# Tuning a nanobody against a PqqD family protein

The target is a PqqD family protein from Acidobacteriota, possibly one domain of it. The site is a patch of strands bordered by loops and helices.

Target sequence: MNSFPDEAFLAVVPFQALSSEPGEDGTVVLIRPKILSKRWTWLLRMMKKPNYRVKLDARGTAVWQACDGVRTVAEVAQVVAEAFPGEPDAIHRTALFIRELARGQFINLFHRPDPLS

Starting nanobody: QVKLEESGGGLVQAGGSLRLSCAASGRTSGLKGFGWFRQTPGKERELVAAINVESGGTHYADSVKGRFTISRDNAKSTVYLQMNSLKPEDTAVYYCAALTEYGIFDYWGPGTQVTVSS

Numbering is sequential along each chain, not by an antibody scheme. Every structure and change in binding here is computed by a model, not measured.

At the start, the nanobody's CDR3 lies along target strand residues N108, L109 and F110, while CDR2 meets target F15, Q16 and L36. Framework residues also cover target F15 and F110 and reach R112 and P113.

## Trial 1: I104T

The CDR3 swap I104T is predicted to weaken binding sharply. Isoleucine rests against target L109, but with threonine the model cannot place the nanobody reliably. Threonine keeps the branched shape while being smaller and more polar, which suggests that nonpolar surface matters here. The starting design remains the running best.

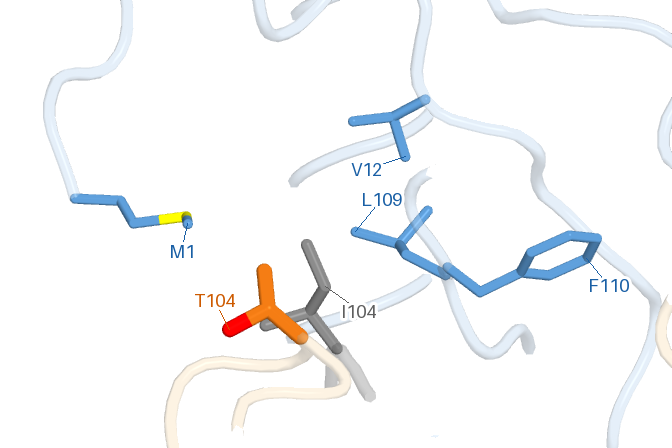
I104T laid onto the earlier pose, with the old side chain gray, the new one orange and target M1, V12, L109 and F110 blue. Dashes in these pictures mark polar contacts in a single prediction; some don't hold up in repeat predictions, and the text doesn't count them.

## Trial 2: F105S

Next door, F105S makes the nanobody far less likely to bind, by the model. Phenylalanine lies against target F15 and F110 and shares a backbone hydrogen bond with target L109. Serine gives no dependable pose, plausibly because it cannot fill the ring's place in that aromatic cluster. Phenylalanine stays.

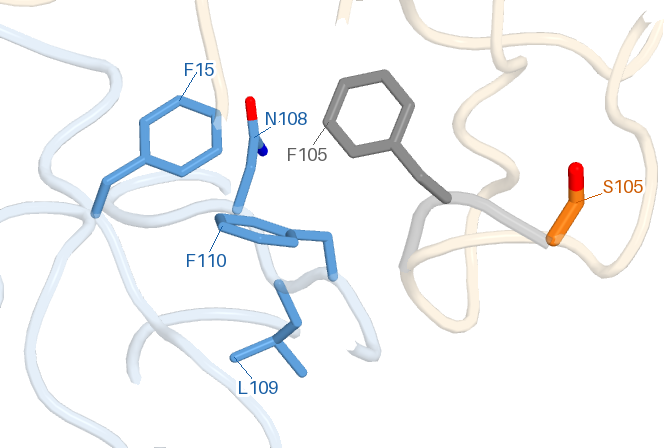
F105S laid onto the earlier pose, beside target F15, N108, L109 and F110.

## Trial 3: F105P

With F105P, the design is predicted to bind much worse, and the swap is dropped. Proline lacks both the aromatic ring that meets target F15 and F110 and a backbone NH for pairing with a strand. Either loss could matter, but the pose is too uncertain to tell.

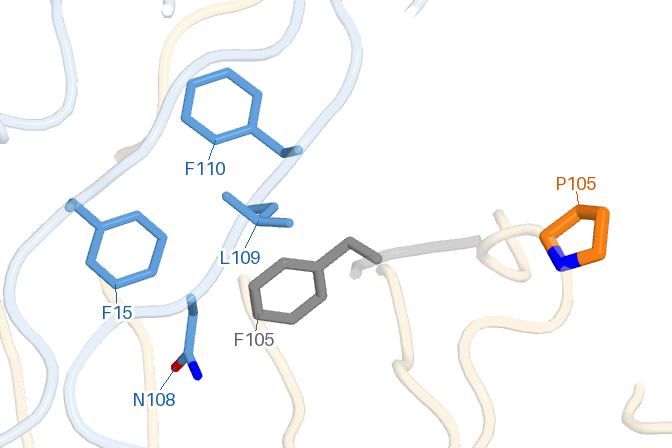
F105P overlaid on the earlier pose, with target F15, N108, L109 and F110.

## Trial 4: G33S and E54S

Together, G33S in CDR1 and E54S in CDR2 are predicted to strengthen binding. Where glycine has no lasting contact, binder S33 hydrogen-bonds to target N108. Binder S54 keeps glutamate's packing against target L36 and adds a hydrogen bond to its backbone, while neighbouring S55 meets target P33.

Small hydroxyl side chains seem to suit these polar partners, though neither swap can be credited alone. Both enter the running best.

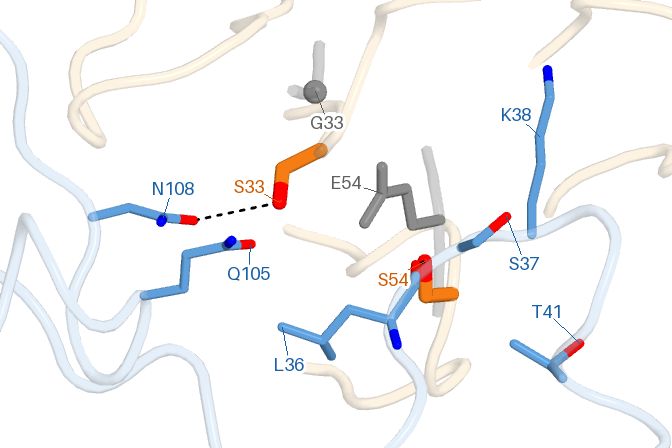
G33S and E54S, with target L36, S37, K38, T41, Q105 and N108.

## Trial 5: S33R

In CDR1, S33R is predicted to weaken binding greatly. Serine hydrogen-bonds to target N108, whereas arginine leaves the model without a convincing complex. Since both glycine and serine fit here, a long, charged side chain may simply lack room. Serine is retained.

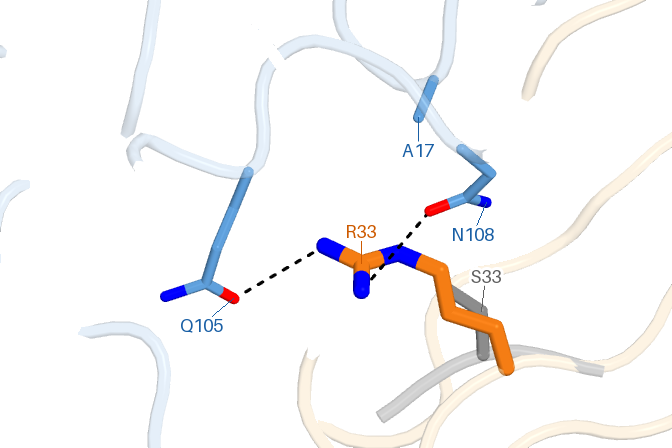
S33R near target A17, Q105 and N108.

## Trial 6: L31I

The CDR1 swap L31I makes binding more likely, by the model, and joins the running best. Neither side chain touches the target consistently, so contacts do not explain the gain. Branching closer to the backbone might influence the loop's shape, but that is conjecture.

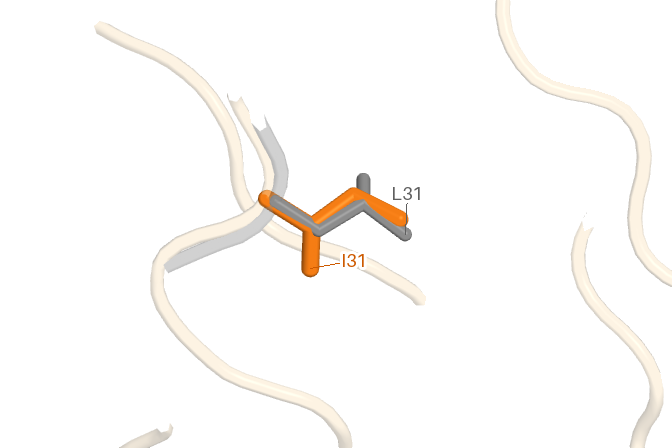
L31I, with no target residue close enough to draw.

## Trial 7: G103S

G103S, in CDR3, leaves predicted binding about the same. Serine preserves glycine's backbone hydrogen bond with target L109, and also touches target helix residue A102 and hydrogen-bonds to its backbone. The new bond may only repay the cost of taking a hydroxyl out of water. The running best keeps glycine.

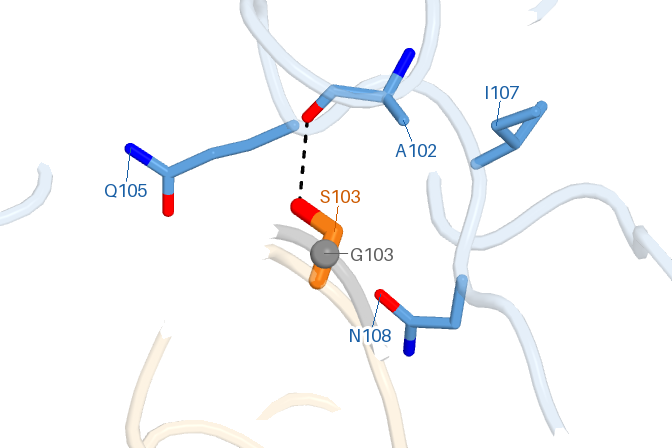
G103S beside target A102, Q105, I107 and N108.

## Trial 8: L99D

With L99D in CDR3, the nanobody is predicted to bind far worse. Leucine leans on target N108, while the aspartate variant has no trustworthy pose. A carboxylate held close to the backbone may be hard to keep solvated at this interface. Leucine stays.

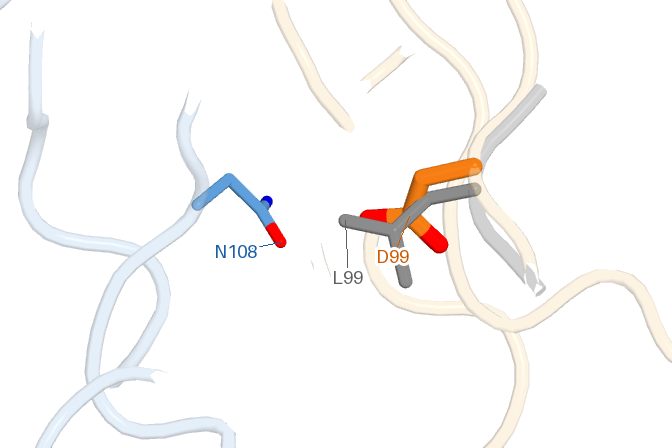
L99D beside target N108.

## Trial 9: G57F

G57F, in CDR2, is predicted to strengthen binding. Glycine makes no regular contact, but the new ring lies across target loop residues A17, L18 and S19. Binder S54 also gains a hydrogen bond to the backbone of target K38. The likely benefit is covering surface that glycine cannot reach, and the swap is carried forward.

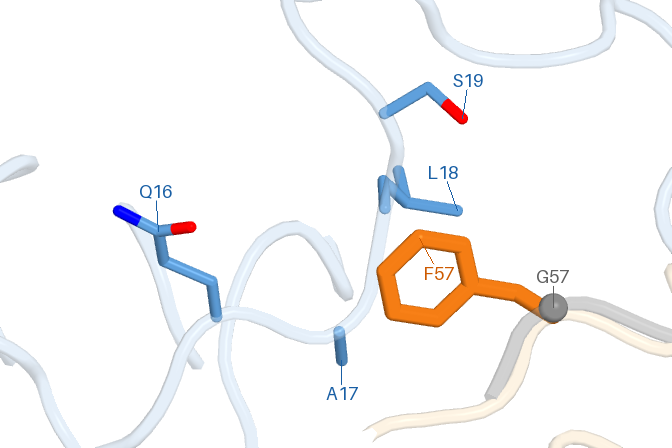
G57F with target Q16, A17, L18 and S19.

## Trial 10: I104K

The CDR3 swap I104K makes binding less likely, by the model, and is set aside. Lysine still rests against target L109, and binder Y102 picks up target Q105. Lysine's long hydrocarbon stem may partly substitute for isoleucine, as threonine's short one cannot, while its charged tip suits the nonpolar surroundings poorly.

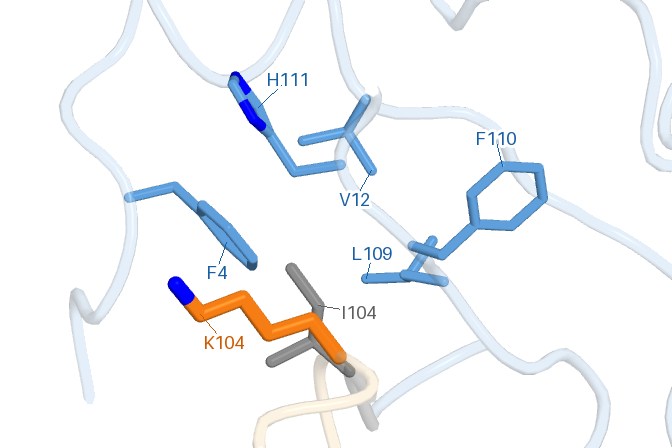
I104K among target F4, V12, L109, F110 and H111.

## Trial 11: L99E

L99E, also in CDR3, has little effect on predicted binding. Glutamate only grazes leucine's partner, target N108, which gains a hydrogen bond to the backbone of binder G103 and loses the one to binder S33. Binder F105 also loses touch with target F110.

Charge alone therefore seems not to explain the aspartate result, and glutamate's extra length may let its carboxylate reach water. The running best keeps leucine.

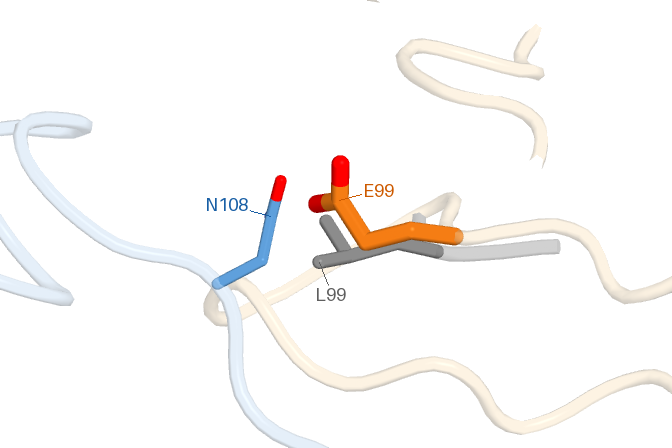
L99E next to target N108.

## Trial 12: F57Y

With F57Y in CDR2, the design is predicted to bind about as well as the running best. Tyrosine covers the same target residues, A17, L18 and S19, and binder V53 now meets target K38. The ring appears to be the useful part, with the hydroxyl adding little. Phenylalanine remains.

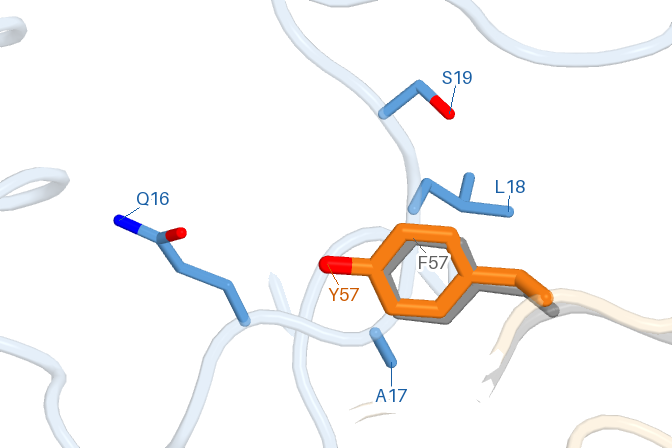
F57Y alongside target Q16, A17, L18 and S19.

## Trial 13: S54T

The CDR2 swap S54T leaves modelled binding essentially unchanged. Threonine keeps the packing and hydrogen bond with target L36, gives up the bond to the target K38 backbone and reaches target T41. Binder V53 also settles against target K38. These exchanges seem to cancel, and serine stays.

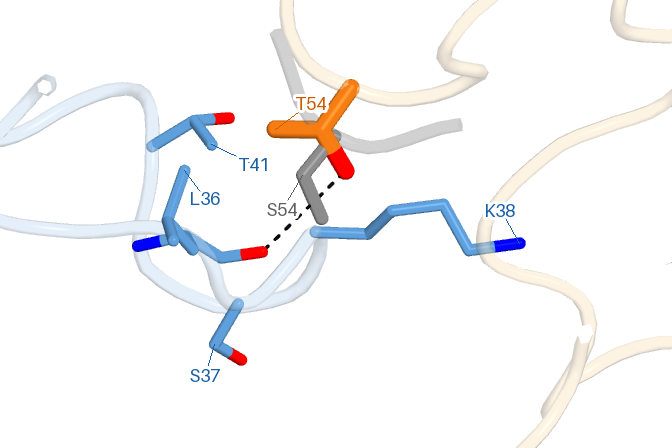
S54T with target L36, S37, K38 and T41.

## Trial 14: I104L

I104L, in CDR3, makes the nanobody about equally likely to bind, by the model. Leucine keeps the contact with target L109 and also touches target F110, while binder V53 meets target K38. Taken with threonine and lysine, this suggests that nonpolar bulk matters more than exact branching. Isoleucine is kept.

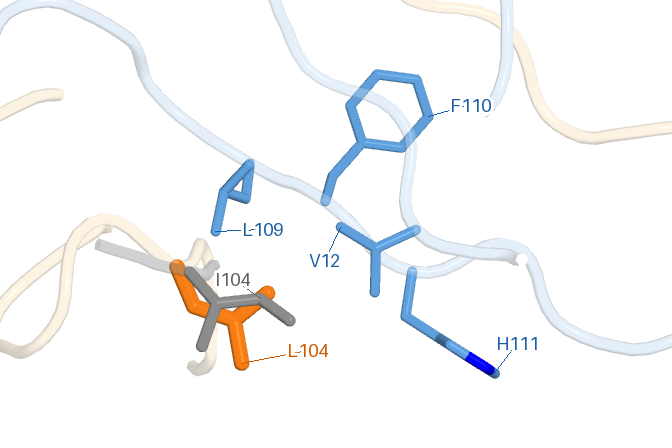
I104L among target V12, L109, F110 and H111.

## Trial 15: N52V

In CDR2, N52V is predicted to strengthen binding. Asparagine has no steady partner, whereas valine sits against target A17, a natural match for a small nonpolar side chain. Binder V53 gains target K38 and binder I104 gains target V12, although binder S54 loses its bond to the K38 backbone. The benefit may thus include adjustments elsewhere. This becomes the running best.

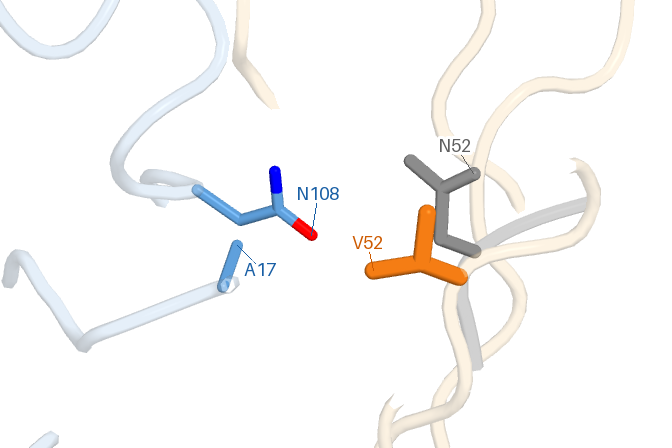
N52V near target A17 and N108.

## Trial 16: F105S

Tried again on the current running best, F105S is predicted to weaken binding and is discarded. Phenylalanine touches target F15, N108 and F110 and pairs with the L109 backbone, but serine holds none of these.

The pose shifts. Binder L99 moves from target N108 to F15 and F110, and binder Y102 meets target L109. Binder G103 loses its backbone bond to that residue, and binder I104 leaves target V12. The penalty is milder than in trial 2, perhaps because the accumulated swaps support another pose.

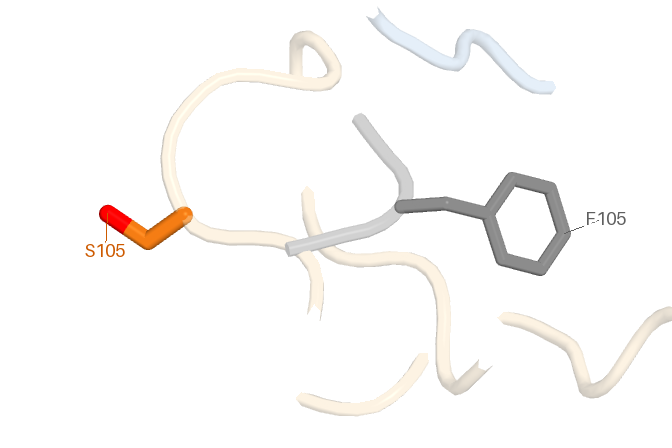
F105S with the old binder laid onto the new pose and no target residue close enough to draw.

## Trial 17: F105I

With F105I in CDR3, the design is predicted to bind far worse, so phenylalanine stays. Isoleucine keeps the backbone bond with target L109 and the packing against F110, but misses target F15 and N108. Binder H59 loses its bond to the target Q16 backbone and binder I104 loses target F110, while the backbone of binder S29 gains a bond to target K38. Being nonpolar is apparently not enough without the ring's broad, flat shape.

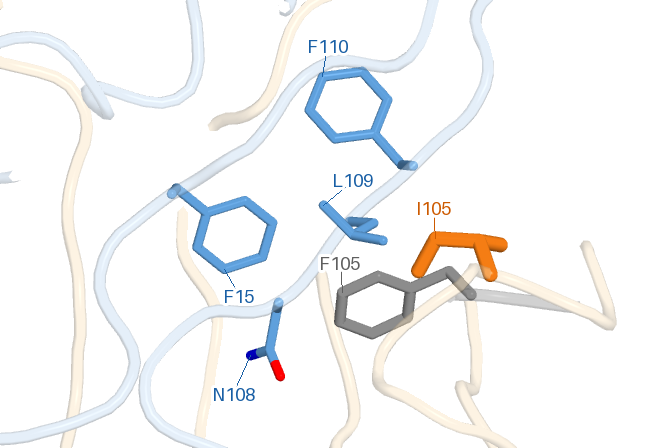
F105I beside target F15, N108, L109 and F110.

## The final design

The overall best is the design from trial 15, carrying L31I, G33S, N52V, E54S and G57F. It is predicted to bind far better than the start, and the model is confident in its interface.

Final sequence: QVKLEESGGGLVQAGGSLRLSCAASGRTSGIKSFGWFRQTPGKERELVAAIVVSSGFTHYADSVKGRFTISRDNAKSTVYLQMNSLKPEDTAVYYCAALTEYGIFDYWGPGTQVTVSS

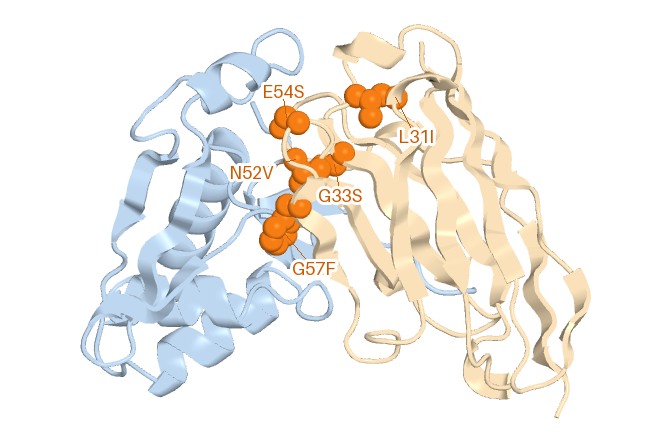
The whole final complex, with the target pale blue, the binder pale orange and the side chains that differ from the start as orange spheres.

## What this target wants from a binder

The predictions favor a CDR3 that pairs with the backbone of target L109 through binder G103 and F105. Phenylalanine is preferred at 105, against target F15 and F110, and isoleucine or leucine at 104. Binder F37, L47, A50 and H59 surround the same aromatic patch, and binder E44 forms a salt bridge with target R112, though no trial tests these positions.

Around that core, the model favors an aromatic ring at binder position 57 over target A17 to S19, and valine at 52 against target A17. Serines at binder 33 and 54, facing target N108 and L36, are favored as a pair, with threonine also acceptable at 54. Isoleucine is preferred to leucine at binder 31, for reasons the contacts do not show.

On the binder, the predictions argue against serine, proline or isoleucine at 105, threonine or lysine at 104, arginine at 33, and aspartate at 99, where leucine and glutamate both serve.